# Editing a minibinder against a PilZ domain-containing protein

A lone tyrosine stands out at this site, among hydrophobic side chains and charged loops. It belongs to the target, a PilZ domain-containing protein from Bacillaceae.

Target sequence: MRYNRNESFRYQLTDFIDATFTVKVDEATLSRKGHAFINNISPNGLRFRTEYDLPADDTRLLLQLQFHLNRREIVMPGHISWKEKIGNQYEYGFEGTGNKEAKQQIIRGLKELSRIENKETP

Starting binder, 68 residues: SRSSLRRAFRRFRRKARRYRRRIRQAAAQGKPPGDLPALIAEYKRLKRAVRLLRSLSGFFGVDLSDVQ

Here is the predicted structure of the unmutated complex.
């Protein structure tokens, strides 16, 4: 089931979504972008994988993820909630801190993806 | 960039060291200043930021052990 109205808006992706992220510590915005792959997303958060070892024990590390859902650009601010090492990569749980309007943009993007995948699935 | 992490690390570490000195000076006085709890809270915040910046050294490809 790619779309389920009776469950939370969590969408399992058939392909990873390319993303970039930046980090901020306290008031210092650091000027390096990392790359990541999103494999699970909802309006409230996501899972991503990256080669980078990031601290997961302090919510004062703020991240901003940037990606597209179909043609819709999404910017999701938030923090890491958990971390798991998988081979030479790391998987992170990411808890979004966006407002209601930012979450609506995510919901719209997920509905667009769901329509496209329903057309392409046998 | 590497330089943005080094600059932030130096800035927070110097500020943390200044607050530590102020706290030590206040502790040596017979009558500590009324803002001592605020000084300690700021010192703890700065120390946490320094620790966090150090933990990002791998992401930035930077060795912070040689930063004063």
């Amino acid at each position: 089931m790619r779309y389920n109205r009776n469950e939370s808006f969590r969408y399992q992706l058939t392909d990873f979504i390319d993303a970039t992220f930046t980090v901020k510590v306290d008031e210092a915005t650091l000027s390096r972008k990392g790359h990541a792959f999103i494999n699970n997303i909802s309006p409230n958060g996501l899972r991503f994988r990256t080669e980078y070892d990031l601290p997961a024990d302090d919510t004062r590390l703020l991240l901003q993820l940037q990606f597209h859902l179909n043609r819709r650009e999404i910017v999701m601010p938030g923090h890491i909630s958990w971390k798991e090492k998988i081979g030479n990569q790391y998987e992170y749980g990411f808890e979004g801190t966006g407002n209601k309007e930012a979450k609506q943009q995510i919901i719209r993007g997920l509905k667009e993806l769901s329509r496209i995948e329903n057309k392409e699935t046998p | 960039s590497r330089s943005s992490l080094r600059r932030a690390f130096r800035r927070f570490r110097r500020k943390a060291r200044r607050y530590r000195r102020r706290i030590r000076q206040a502790a040596a006085q017979g009558k500590p200043p009324g803002d001592l709890p605020a000084l300690i809270a700021e010192y703890k915040r700065l120390k946490r930021a320094v620790r966090l910046l150090r933990s990002l050294s791998g992401f930035f490809g930077v060795d912070l052990s040689d930063v004063q």

All structures and binding outcomes here are computed, and none has been checked by experiment.

At the start, the binder's F59, on helix 2, nestles against that tyrosine, target Y52, and against target F21, V23, R32, G34 and L54. The binder's L52, L53, L56 and F60 extend the packing, while its N-terminal loop meets target S31. Below, target residues are always marked as such; all others are the binder's.

## Trial 1: S3M and S55G

Q: After S3M and S55G, does the binder bind the target more or less avidly?

A: More avidly, the prediction says. In the N-terminal loop, S3 has no steady partner, whereas M3 rests against target A28 and forms backbone hydrogen bonds with target T29 and S31. S4 loses its bond to the backbone of target S31, and G55 in helix 2 gives up most of serine's packing on target P55. A better-anchored loop may explain the gain, but neither edit is tested alone. Both enter the running best.

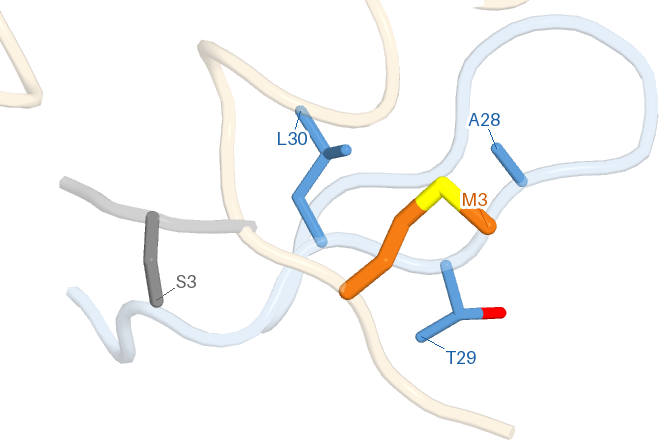
S3M beside target A28, T29 and L30, with the old side chain gray, the new one orange and target residues blue. The close-ups each come from a single predicted structure, whose polar contacts are dashed; some don't hold up in repeat predictions, and the text doesn't count them.

## Trial 2: R7E and F60M

Q: Would ordering R7E with F60M give me a better binder than I have now?

A: No, a worse one is predicted. Position 7 in helix 1 has no steady target contact either way. M60 lies against target L30 and R32 as F60 does, but a flexible chain may cover them less well than a flat ring. The charge reversal could also contribute.

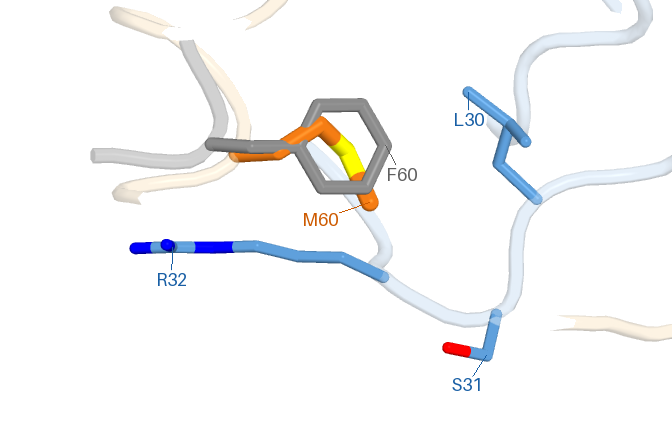
F60M beside target L30, S31 and R32.

## Trial 3: G55H and L56E

Q: Should G55H with L56E be avoided?

A: Yes, predicted binding drops sharply. In the running best, G55 grazes target D53 and P55, and L56 sits against target V23, P55 and L61. The variant cannot be placed reliably, so its contacts are unknown. Burying a carboxylate in that nonpolar patch is probably costly, and histidine may add crowding.

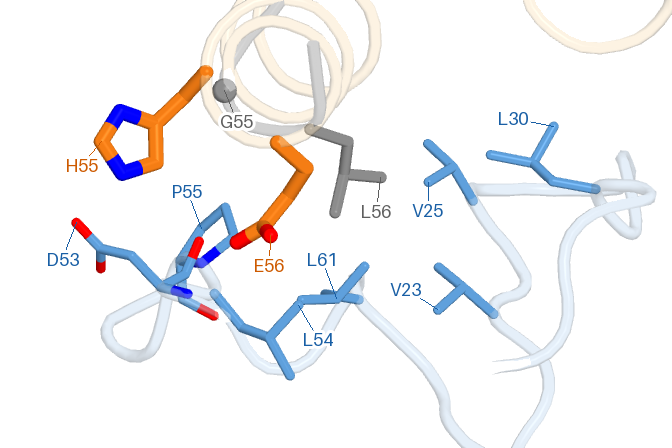
L56E and G55H near target V23, D53, P55 and L61.

## Trial 4: R2N, S4L, R45K and L53R

Q: Do R2N, S4L, R45K and L53R leave binding intact?

A: No, they impair modelled binding. N2 loses the contact with target S31, and L4, like S4, only skims the target. On helix 2, R53 trades leucine's packing on target V25 and L30 for a salt bridge to target D26, a partner that position 45 loses. The binder shifts, and F12 leaves target D26 and A28. The relocated bridge may not repay the lost packing.

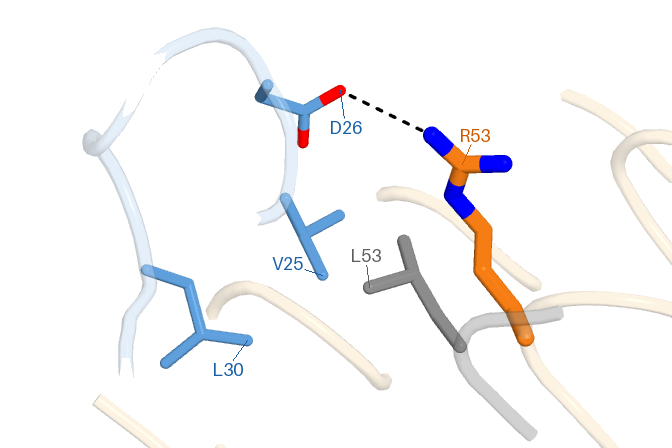
L53R beside target V25, D26 and L30.

## Trial 5: R2D, R48E, L53V and L56V

Q: After R2D, R48E, L53V and L56V, is the target bound more or less avidly?

A: Far less avidly, by prediction, and no dependable complex emerges. R2 normally touches target S31. R48 in helix 2 lies against target D58 and R60, so glutamate could swap one repulsion for another. The valines may fall short of target V25, L30 and L61, which the leucines reach, and valine is also less suited to helices.

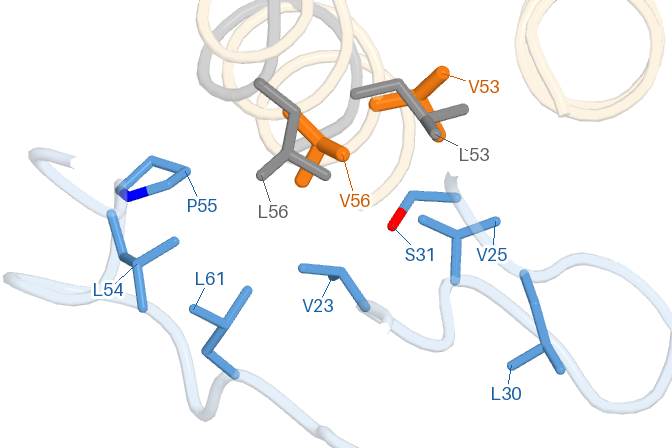
L56V and L53V near target V23, V25, L30, P55 and L61.

## Trial 6: F12R and L56F

Q: Would ordering F12R with L56F get me a better binder?

A: No, a much worse one is expected. F12 in helix 1 covers target D26, E27 and A28, while L56 fits against target V23, P55 and L61. Arginine might seem suited to that acidic loop, but the variant has no trustworthy placement. Losing the ring at 12, overfilling the space at 56, or both could be responsible.

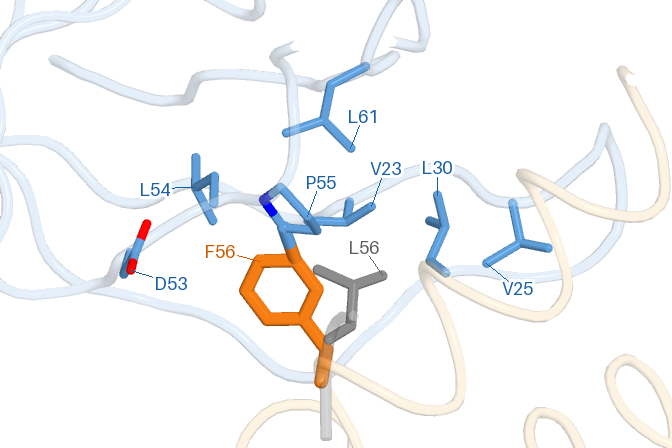
L56F near target V23, P55 and L61.

## Trial 7: R2E and R11E

Q: Should R2E with R11E be avoided?

A: Not necessarily; the pair is predicted to be neutral. E2 keeps the contact with target S31, and E11 in helix 1 loses only a glancing touch on target E27, though L52 also slips off target P55. Neither positive charge appears essential. The running best stays as it is.

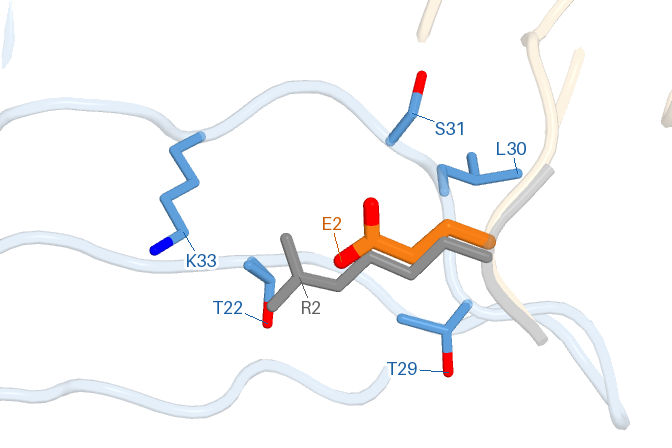
R2E near target T29, S31 and K33.

## Trial 8: F59I and F60E

Q: Do F59I and F60E leave binding intact?

A: No, they severely impair predicted binding, leaving no credible bound arrangement. In the running best, F59 lies among target F21, R32, G34, Y52 and L54, with a backbone hydrogen bond to target R32, and F60 covers target L30 and R32. Isoleucine probably cannot fill the ring's space. Glutamate could pair with arginine but would offer little nonpolar surface.

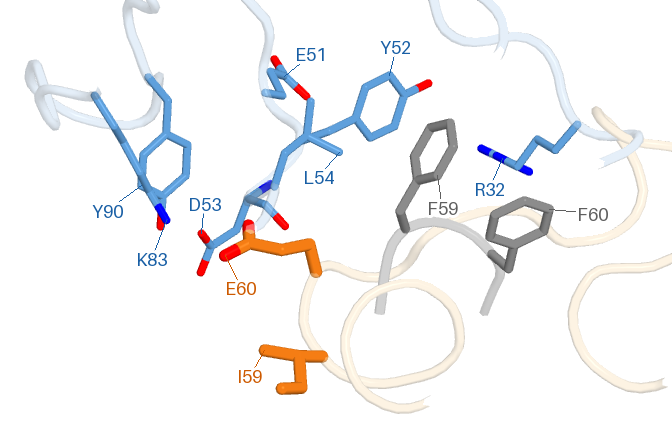
F59I and F60E near target R32, Y52 and L54.

## Trial 9: S4T, L5Y, R45V and G55R

Q: With S4T, L5Y, R45V and G55R, does the binder hold on more or less avidly?

A: Much less avidly, the modelling suggests, with no reliable position on the target. S4 and L5 only brush target L30, and G55 brushes target P55, so larger residues may not fit. Valine also cannot reproduce R45's salt bridge to target D26. These possible causes cannot be separated.

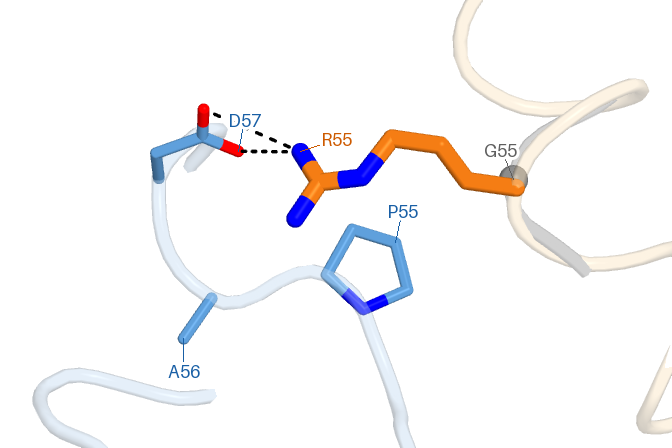
G55R beside target P55, A56 and D57.

## Trial 10: R2P and L53R

Q: Would ordering R2P with L53R improve on the binder I have?

A: No, it is predicted to be far worse, and its docking is uncertain. The edits replace R2 against target S31 and L53 against target V25 and L30. This second setback involving L53R suggests that a charge suits that greasy patch poorly, although this trial cannot exclude an effect of proline.

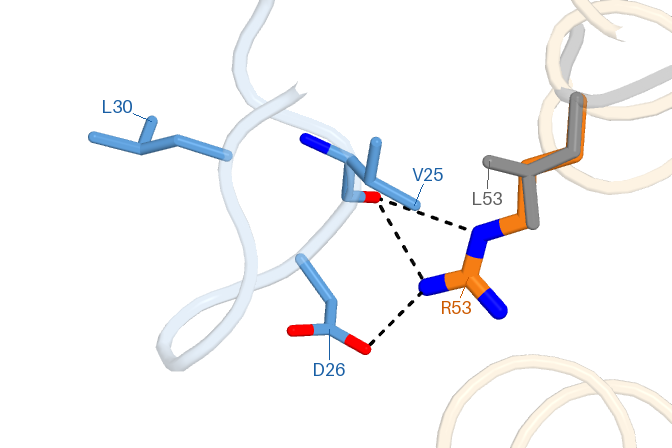
L53R with target V25, D26 and L30.

## Trial 11: R11L, Q25E, P37A and Y43F

Q: Should the set R11L, Q25E, P37A and Y43F be avoided?

A: Yes, computed binding drops. Of these helical positions, only R11 reaches the target beforehand, lightly, at target E27. The variant sits differently, with A37 against target P55 and L61, the patch L56 occupies in the running best. The original contacts do not explain this; replacing proline might alter the binder's own shape.

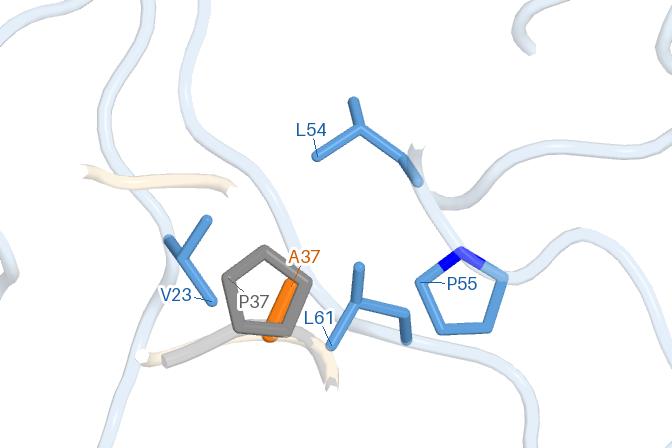
P37A near target V23, L54, P55 and L61.

## Trial 12: R11H and R48K

Q: Do R11H and R48K leave binding intact?

A: Yes, predicted binding is essentially untouched. H11 gains a hydrogen bond to target E27. K48 draws back from target D58 and R60, giving up packing but perhaps easing repulsion from the latter. These effects may be small or may cancel, and neither edit is kept.

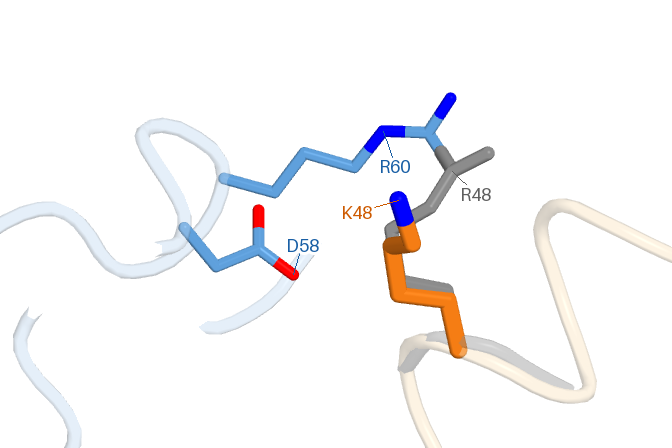
R48K beside target D58 and R60.

## Trial 13: S1Y, S4W, L53M and F60Y

Q: After S1Y, S4W, L53M and F60Y, is binding more or less avid?

A: Far less avid in the model, which finds no convincing fit. Two loop serines at the fringe of target T29 to S31 become bulky aromatics. Meanwhile, position 53 becomes more flexible over target V25 and L30, and position 60 gains a hydroxyl near target L30 and R32. Crowding along this target loop is plausible, but no single edit can be blamed.

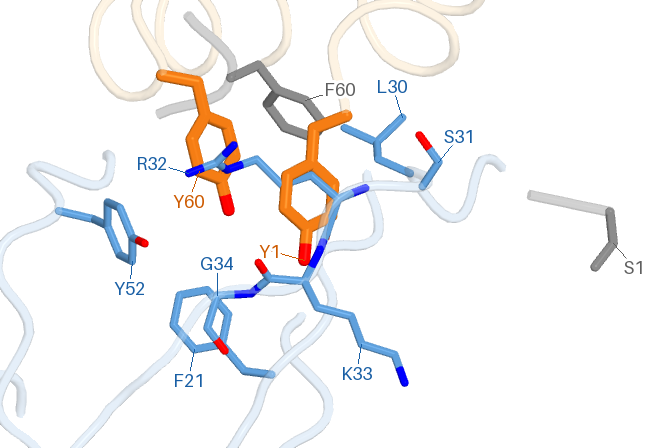
F60Y and S1Y near target L30, S31 and R32.

## Trial 14: R48Y and L53F

Q: Would ordering R48Y with L53F give me a better binder?

A: No, the prediction is a far worse binder, with no settled binding mode. R48 lies against target D58 and R60, and L53 against target V25 and L30. Rigid rings may be too bulky for this face of helix 2, however hydrophobic they are.

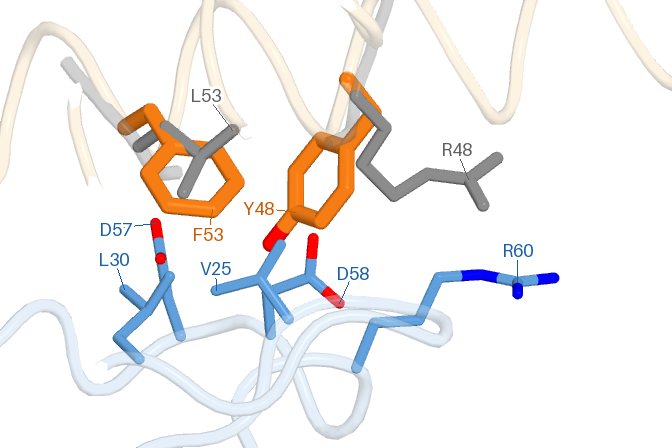
R48Y and L53F near target V25, L30, D58 and R60.

## Trial 15: R2P, K15R, R48S and L52I

Q: Should the set R2P, K15R, R48S and L52I be avoided?

A: No, it boosts predicted binding. S48 hydrogen-bonds to target D58 and removes a positive charge beside target R60, while R51 gains salt bridges to target D57 and D58. I52 keeps leucine's contacts with target V25, D58, R60 and L61, but not target P55. In helix 1, position 15 moves its light touch from target E27 to target D26.

P2 still meets target S31, which points to L53R as the likelier problem in trial 10. Relieved repulsion may explain the gain here, though no edit is isolated. All four join the running best.

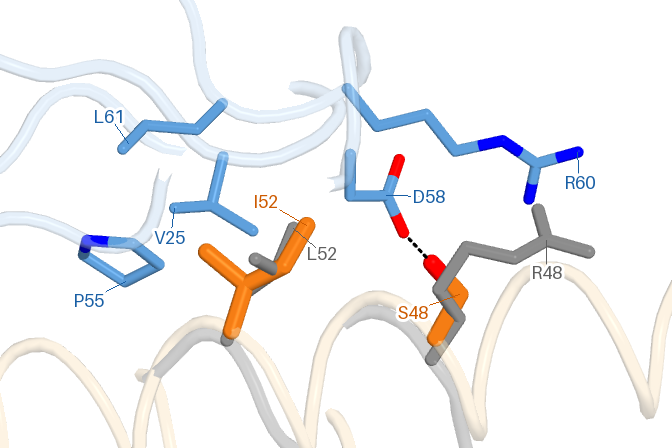
L52I and R48S near target V25, P55, D58, R60 and L61.

## Trial 16: L46A and A49S

Q: Do L46A and A49S leave binding intact?

A: Yes, and they are predicted to improve it. In helix 2, A49 only grazes target V25, whereas the hydroxyl-bearing S49 hydrogen-bonds to target R60. Position 46 has no steady target contact either way. Elsewhere, F12 gains packing on target E27, R51 loses its salt bridges, and R45 approaches the like-charged target R60. The new bond may outweigh those costs, but L46A could also act indirectly. Both edits are kept.

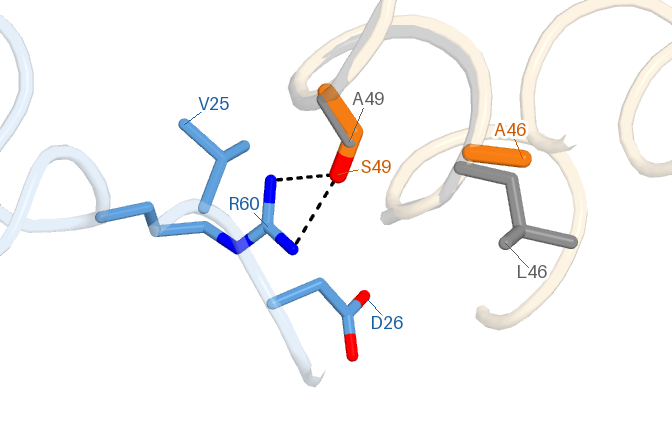
A49S and L46A near target V25, D26 and R60.

## What this target wants

The best design overall comes from trial 16 and carries R2P, S3M, K15R, L46A, R48S, A49S, L52I and S55G. It is predicted to bind far better than the start, with a confidently modelled interface.

Final binder: SPMSLRRAFRRFRRRARRYRRRIRQAAAQGKPPGDLPALIAEYKRAKSSVRILRGLSGFFGVDLSDVQ

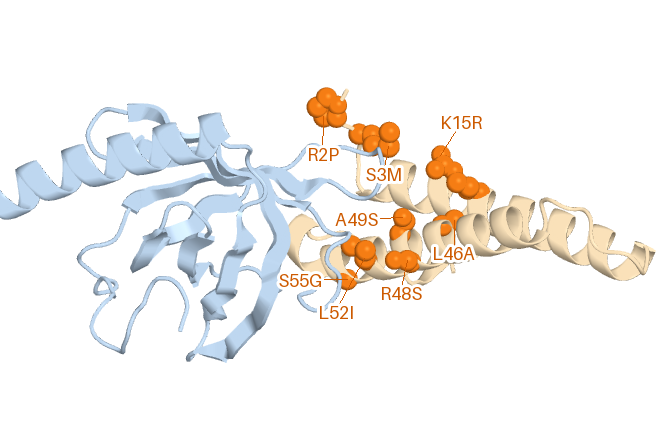
The whole final complex, with the target pale blue, the binder pale orange and side chains that differ from the start as orange spheres.

The predictions favor a closely fitted hydrophobic face on helix 2. That means isoleucine or leucine at 52 and leucines at 53 and 56, over target V25, L30, P55 and L61. It also means phenylalanines at 59, beside target F21 and Y52, and at 60, over target L30 and R32.

Around this core, they favor small hydrogen-bonding residues at 48 and 49, facing target D58 and R60, and glycine at 55. M3 pairs its backbone with target T29 and S31, F12 covers target D26 to A28, and R45 and R15 form salt bridges with target D26 and E27 respectively. Positions 2 and 11 appear more tolerant.

The predictions disfavor designs with charged, aromatic or shorter residues at 53 and 56, bulk at 55, or a replacement for either helix 2 phenylalanine. Because every trial combines edits, each of these preferences remains an inference.